Nanobody substitutions against the thiamine biosynthesis protein ThiS

This site on ThiS, a thiamine biosynthesis protein from Alphaproteobacteria, posed a mixed chemical problem. Small nonpolar side chains on its strands lay beside a glutamate and an arginine, while its glycine-rich tail offered a phenylalanine ring and little else but backbone. A nanobody had to accommodate greasy surface, charge and backbone polarity all at once.

Target sequence: MTENKTLLAIRVNGKAAETQAVTISDLLAERGLDITRPGIAVAVNRKVVPRAAWPNTPLAPQDEIEIVQPFSGG

Starting nanobody: EVQLVESGGGLVQPGGSLTLSCAASGFTLSNFDKAWYRQAPGKKRELVAGVFMSGVPLYMDSVKGRFTISRDNAKNSVYLQMNSLRAEDTAVYYCAAQDQTDPSLTYWGQGTLVTVSS

Co-folded model of the target and the binder:
């Protein structure tokens, strides 16, 4: 369900972002990523968050989030 | 100009160790996510280990406890310490770097061969 809510200010890959996402899973979906896709990794505040925890890990204001996708090219 | 150059590959017996090195020139590795990939004969290239720009390491389950990724920002280099090597680790190993804000800026090395054989 889509809700009108106050945007949360976070950082993603070193860049300021605003999001309506509540969890890591929601953030990945908002950015067009499928949580079932192999090769995606997430760290929050310099700690790797395992895939199993993505649906239940809430975002907080000013979270520093790093998202890595499979490297392209080569 | 821009290069990633791997070294340290070779022939090693099962149970042995190797250290792979990757030196960057033409850009600053500390500003990039870094990874080691490998490609075994007849298989797709796969991630082995990575280190986020922040320094947080990540490993595939098949190498956890045996391989250690590290970086030395002063030397503009990333390393892969491989211990307890198995025949299944035989592959060409590639160093790669990807910019976190512009993934089209992805650089790959030419690869270094690791052969684990009796």
């Amino acid at each position: 369900m889509t809700e009108n809510k106050t945007l949360l200010a976070i950082r993603v890959n070193g860049k300021a972002a605003e999001t309506q996402a509540v969890t890591i899973s929601d953030l990945l979906a908002e950015r067009g990523l499928d949580i079932t896709r192999p090769g995606i990794a997430v760290a929050v505040n310099r700690k790797v968050v395992p895939r199993a925890a993505w649906p239940n890990t809430p975002l907080a204001p000013q979270d520093e989030i790093e998202i890595v996708q499979p490297f392209s090219g080569g | 100009e821009v290069q990633l150059v791997e070294s340290g590959g070779g022939l090693v017996q099962p149970g042995g160790s190797l250290t792979l090195s990757c030196a960057a020139s033409g850009f600053t590795l500390s500003n990039f996510d870094k990874a080691w990939y490998r490609q075994a004969p007849g298989k797709k290239r796969e991630l082995v280990a990575g280190v986020f720009m922040s320094g947080v390491p990540l490993y595939m389950d098949s190498v956890k406890g045996r391989f250690t990724i590290s970086r030395d920002n002063a030397k503009n280099s990333v390393y892969l310490q491989m211990n307890s090597l198995r025949a299944e680790d035989t592959a060409v190993y590639y160093c790669a770097a990807q910019d976190q804000t512009d993934p089209s800026l992805t650089y790959w090395g030419q690869g270094t061969l690791v052969t684990v054989s009796s």

None of these binders was made or assayed, and both structures and outcomes were computed. Residues are numbered sequentially along each chain, without an antibody numbering scheme.

Trial 1. D33H replaced an aspartate in the binder's CDR1 that rested on target V68 and F71, close to the like charge of target E66. The modelled interface improved, and the substitution was kept. Histidine touched target V68 and hydrogen-bonded to N13, and CDR3 gained contacts with target Q69, although binder Y37 lost its bond to the tail. Relief of charge repulsion was the likely benefit.

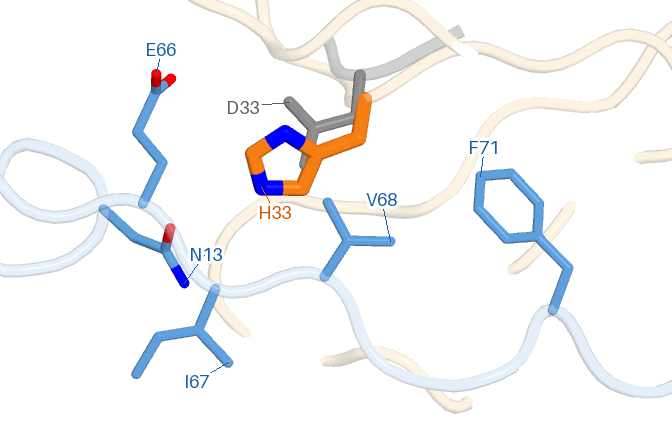
D33H beside target N13, E66, V68 and F71, with the old side chain gray, the new one orange and target residues blue. Here and below, any dashes link polar atoms that lie close in one sampled model; a bond that most other predictions lack is treated as absent in the text.

Trial 2. In CDR2, V56N put a small amide in place of a valine that lay against target R46. Computed binding went down sharply, so valine stayed. The variant could not be placed reliably on the target, leaving no new contacts to read. Valine may have suited the hydrocarbon stretch of the arginine better than a polar group did.

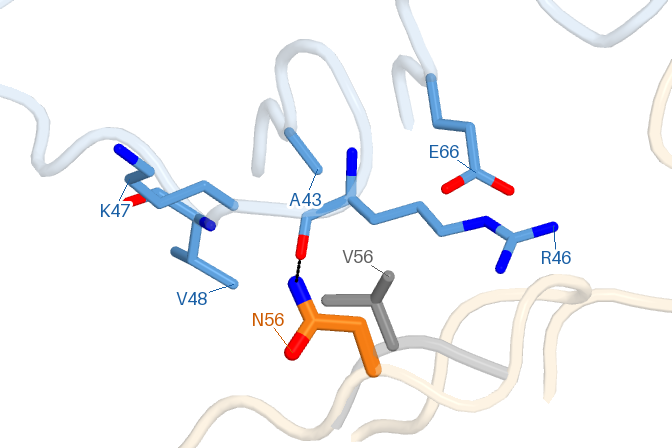
V56N with target A43, R46, V48 and E66.

Trial 3. The CDR2 leucine changed by L58Y had been in contact with target V48. Computed binding went up, making this the best design so far. Tyrosine covered target A41 as well as V48, and binder Y37 regained its bond to the backbone of target F71, while binder H33 lost its bond to target N13. The broad ring probably covered the nonpolar strand surface more fully.

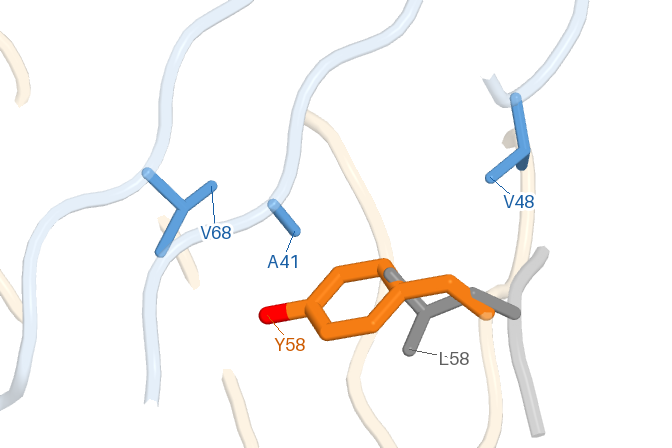
L58Y near target A41, V48 and V68.

Trial 4. H33Q exchanged the CDR1 histidine, by then resting on target V68 and F71, for glutamine. The modelled interface improved, and Q33 was carried forward. It retained both contacts and added a hydrogen bond to the backbone of target I67, while binder Y58 reached target V68. A flexible, neutral amide could plausibly meet the strand backbone where a rigid ring could not.

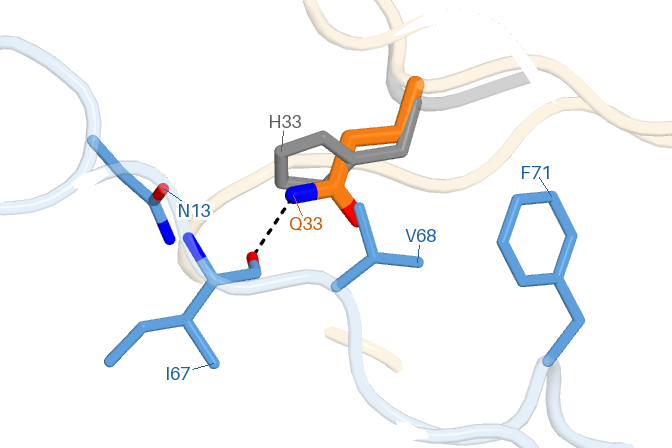
H33Q among target N13, I67, V68 and F71.

Trial 5. F52H altered a CDR2 phenylalanine that lay across target A41, V42, A43, E66 and V68. The modelled interface deteriorated greatly, and phenylalanine was retained. No dependable bound arrangement emerged for the variant. Histidine is also aromatic, but it is smaller and more polar, which likely made it a poor cover for this mostly nonpolar patch.

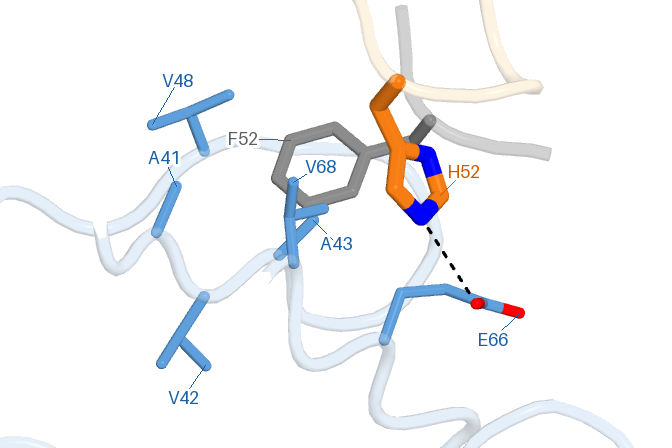
F52H with target A41, V42, A43, E66 and V68.

Trial 6. P103T replaced a CDR3 proline that touched target Q69 and made a backbone hydrogen bond with target S72. Computed binding was essentially unchanged, and proline stayed. Threonine preserved the backbone bond but gave up the contact with Q69, suggesting that this bit of packing contributed little.

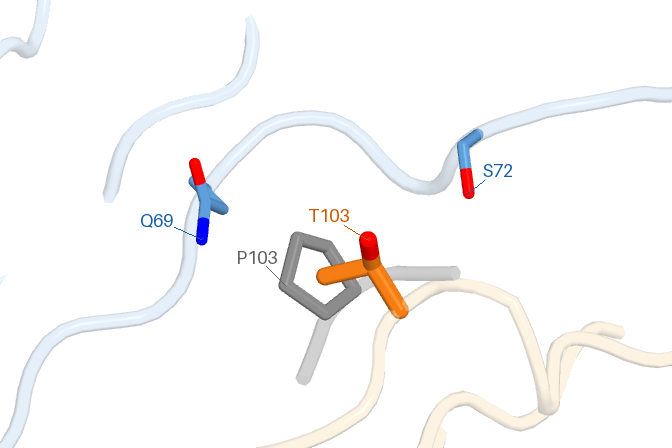
P103T beside target Q69 and S72.

Trial 7. F52W and V56Q were made together in CDR2, where phenylalanine covered the strand patch around target A43 and valine leaned on target R46. Computed binding went down steeply, and neither was kept. The prediction gave no trustworthy placement of the binder. Tryptophan may have been too bulky, or glutamine too polar, but the pair did not separate these possibilities.

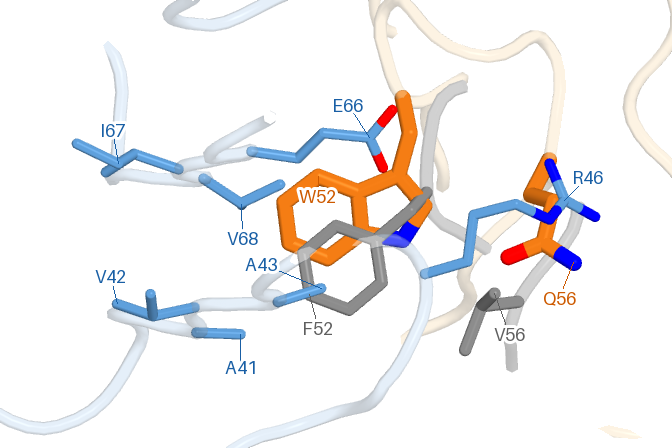
F52W and V56Q with target A41, A43, R46, E66 and V68.

Trial 8. Q98M and Q100H changed two CDR3 glutamines. The first lay on target F71 and hydrogen-bonded to the backbone of S72, and the second touched target N13. The modelled interface deteriorated severely, so both glutamines remained. Methionine found no stable partner, histidine only grazed N13, and binder Q33, A35 and Y37 lost contacts. Removing an amide that held the tail may have loosened its surroundings, though neither substitution could be blamed alone.

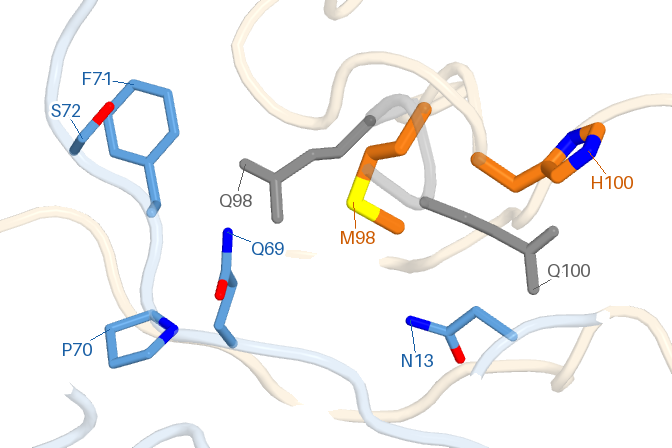
Q98M and Q100H near target N13, F71 and S72.

Trial 9. A96D introduced a carboxylate at the base of CDR3, where alanine sat against target F71. Computed binding went far down, and the substitution was dropped. Aspartate hardly met the ring, binder A35 and Q98 lost their packing against it, and binder R45 lost its bond to the backbone of target G73. Burying a charge beside a phenylalanine probably cost too much in lost hydration.

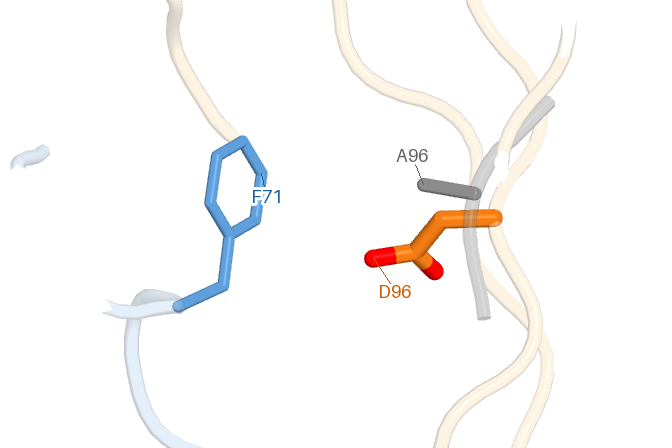
A96D next to target F71.

Trial 10. Y58V shortened the CDR2 side chain that spanned target A41, V48 and V68. A large deterioration of the modelled interface followed, and tyrosine stayed. Valine still touched A41 and V48 but no longer reached V68, and binder A35 and Y37 lost their hold on target F71. The larger ring may have helped seat the whole binder, which would explain effects so far from the substitution.

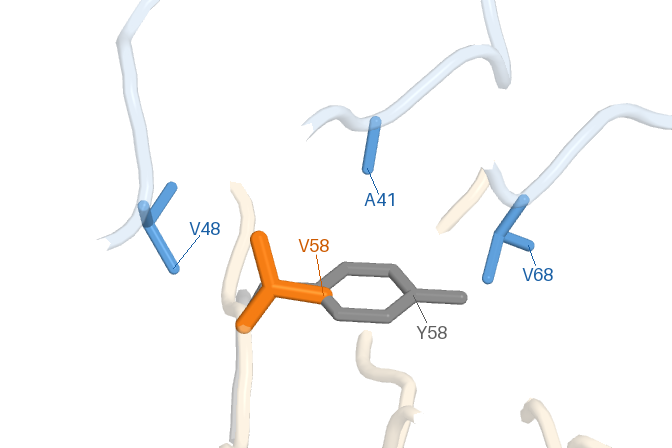
Y58V with target A41, V48 and V68.

Trial 11. V56F placed an aromatic ring where the CDR2 valine met target R46. Computed binding went down markedly, leaving the best design so far unchanged. Phenylalanine kept the contact with R46 and added target V48, so the contacts did not explain the loss. The ring may have been awkward to accommodate, and touching more of the target was evidently no guarantee of a better prediction.

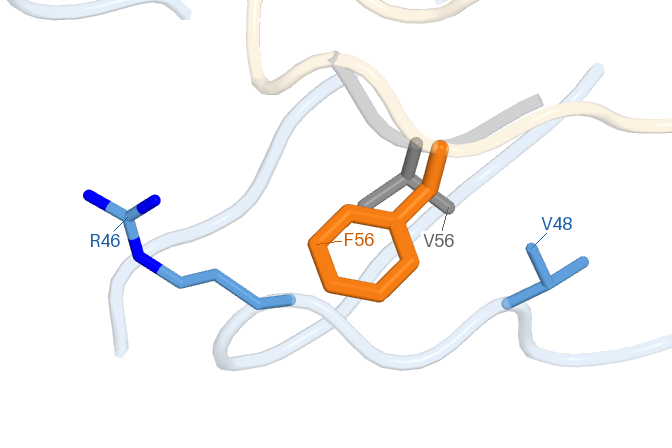
V56F beside target R46 and V48.

Trial 12. Q98Y exchanged the CDR3 glutamine that contacted target F71 and the backbone of S72 for tyrosine. The modelled interface deteriorated greatly, and the variant was set aside. Tyrosine made no lasting contact with the target. Binder Q33, A35 and R45 lost interactions, although binder S54 and Q100 gained hydrogen bonds. A rigid ring probably could not put its hydroxyl where the amide had met the tail.

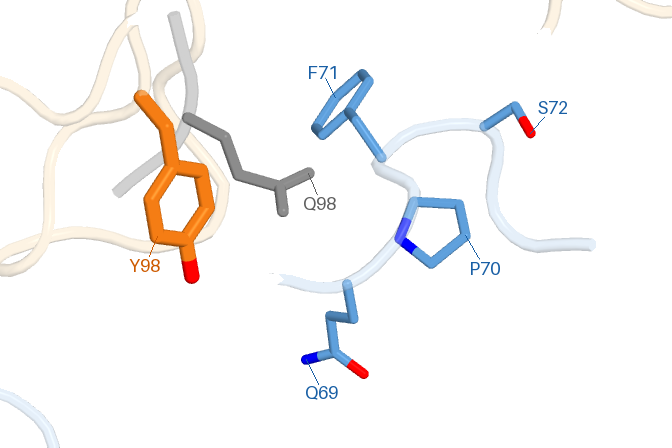
Q98Y with target Q69, P70, F71 and S72.

Trial 13. Q98L put a nonpolar side chain of similar size in place of the same glutamine, next to target F71 and S72. Computed binding went down by a wide margin, so Q98 remained. Leucine failed to settle against the target, and binder Q33, A35 and Y37 lost contacts. Together with the methionine and tyrosine variants, this suggested that the position needed an amide able to bond to the tail's backbone.

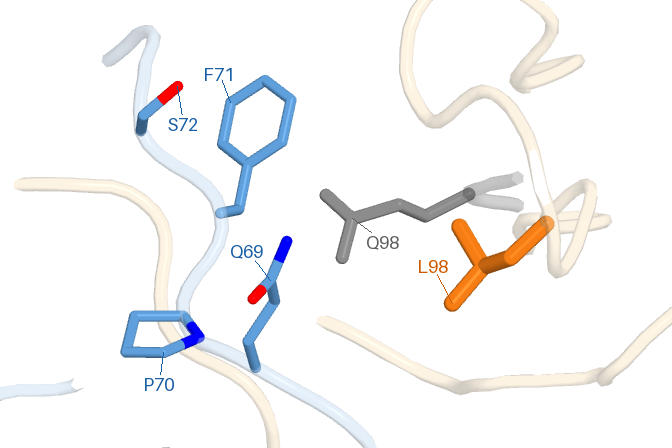
Q98L near target Q69, P70, F71 and S72.

Trial 14. M53A and S54I changed neighbouring CDR2 residues. Both had made backbone hydrogen bonds with target E66, and the serine had also bonded to it through its side chain. The modelled interface improved, and the pair joined the best design so far. The backbone bonds survived, while isoleucine added packing and a backbone bond with target R46. The serine hydroxyl was gone and binder Y58 left target V68, but binder Q33 now bonded to E66. Better coverage of the arginine may have helped, though neither substitution was tried alone.

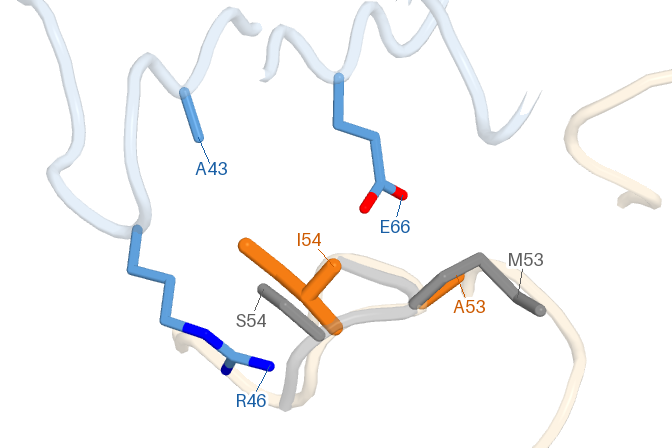
M53A and S54I with target A43, R46 and E66.

Trial 15. F52L swapped the CDR2 ring lying over target A41, V42, A43, E66 and V68 for a branched aliphatic side chain. Computed binding went down, and phenylalanine was kept. Leucine touched only E66. Nonpolar character alone was apparently insufficient without the breadth to span the patch.

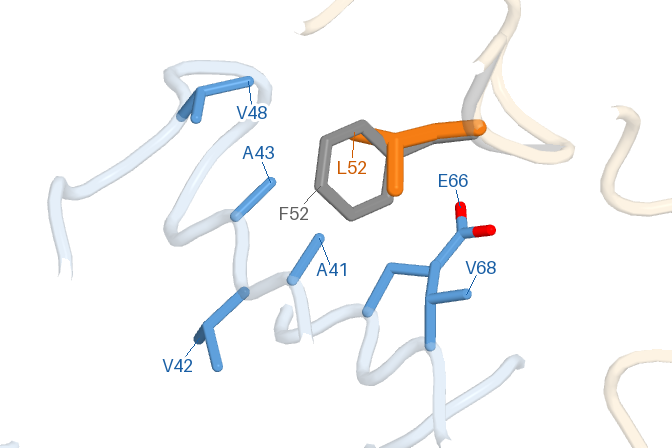
F52L among target A41, V42, A43, E66 and V68.

Trial 16. F52Y added a hydroxyl to that same ring on the target's strands. The modelled interface deteriorated sharply, and the substitution was discarded. No convincing bound structure was obtained. The hydroxyl may have crowded the patch or been buried without a partner, consistent with a snug, nonpolar fit around phenylalanine.

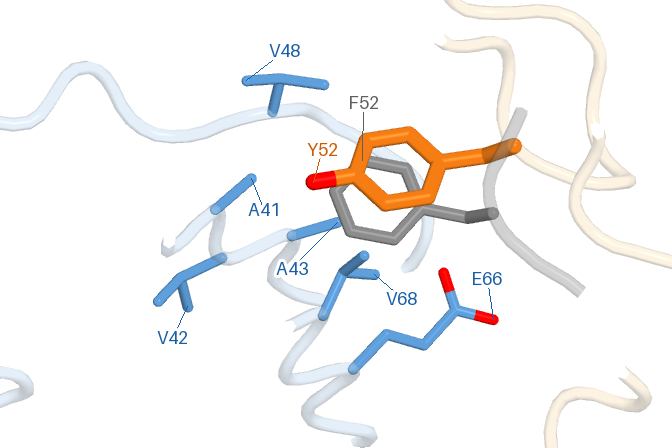
F52Y with target A41, V42, A43, E66 and V68.

Trial 17. V56W brought tryptophan to the CDR2 position where valine touched target R46. Computed binding went down, so valine remained. Tryptophan lay against R46 and hydrogen-bonded to its backbone, but binder I54 lost its own backbone bond to that residue. The bulky ring seemed to gain its interaction at a neighbour's expense.

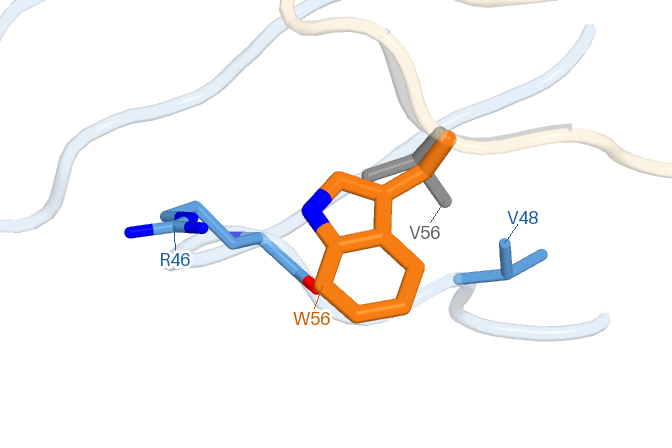
V56W next to target R46 and V48.

Trial 18. Y58I replaced the CDR2 tyrosine, which at this stage rested on target A41 and V48. The modelled interface deteriorated drastically, and tyrosine was retained. The variant's position on the target was too uncertain for contacts to be assigned. Like valine, isoleucine branches close to the backbone, and it probably lacked the ring's reach and flat face.

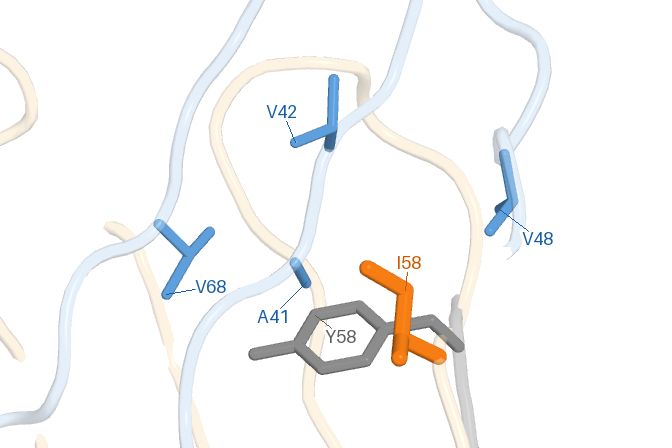
Y58I laid onto the earlier design's pose, with target A41, V42, V48 and V68.

Trial 19. Q100M changed the CDR3 glutamine that lay against target N13 and made a backbone hydrogen bond with it. Computed binding held about level, and the substitution was not adopted. Methionine preserved both interactions and also touched target E66. The amide appeared dispensable here, perhaps because the hydrogen bond came from the backbone.

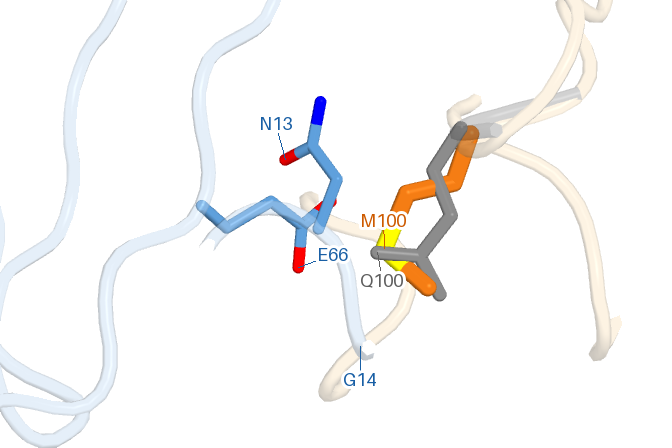
Q100M beside target N13, G14 and E66.

The best design overall carried D33Q (by way of histidine), M53A, S54I and L58Y. Its computed binding ranked far above that of the start, and its interface was predicted with confidence.

Final nanobody: EVQLVESGGGLVQPGGSLTLSCAASGFTLSNFQKAWYRQAPGKKRELVAGVFAIGVPYYMDSVKGRFTISRDNAKNSVYLQMNSLRAEDTAVYYCAAQDQTDPSLTYWGQGTLVTVSS

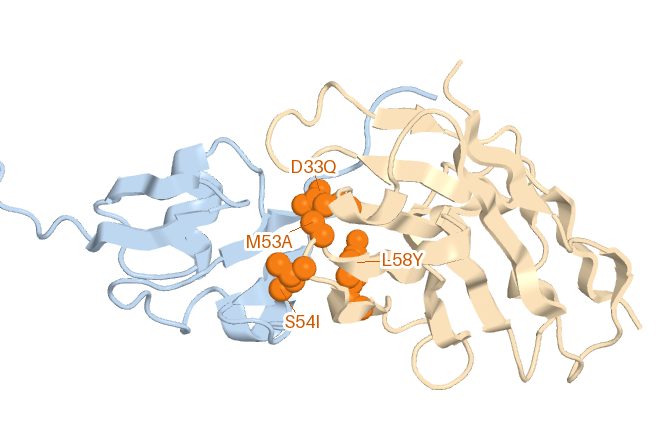
The whole final complex, with the target pale blue, the binder pale orange and the side chains that differ from the start as orange spheres.

On the target's strands, the predictions favored broad aromatic cover from CDR2. Binder F52 spanned target A41, V42, A43, E66 and V68, and outperformed leucine, histidine and tyrosine. Binder Y58 covered target A41 and V48 and ranked above every aliphatic residue tried there. Beside target R46, compact, nonpolar V56 was preferred to an amide or a large ring. Binder A53 and I54 were favored as a pair, with their backbones bonded to target E66.

Around the target's tail, the predictions favored an uncharged enclosure for F71, formed by binder A35, Y37, A96, Q98, T106 and W108, with Y37, R45 and W108 also bonding to the tail's backbone. Glutamine was preferred at binder positions 33 and 98, where it combined packing with hydrogen bonds to the target backbone, at I67 and Q69 respectively in the final model. Binder positions 100 and 103 each tolerated a replacement without gain. The choices to avoid, by these predictions, were a carboxylate near target E66 or F71, added polarity or a smaller side chain at binder position 52, extra bulk or polarity at 56, and loss of the ring at 58 or the amide at 98.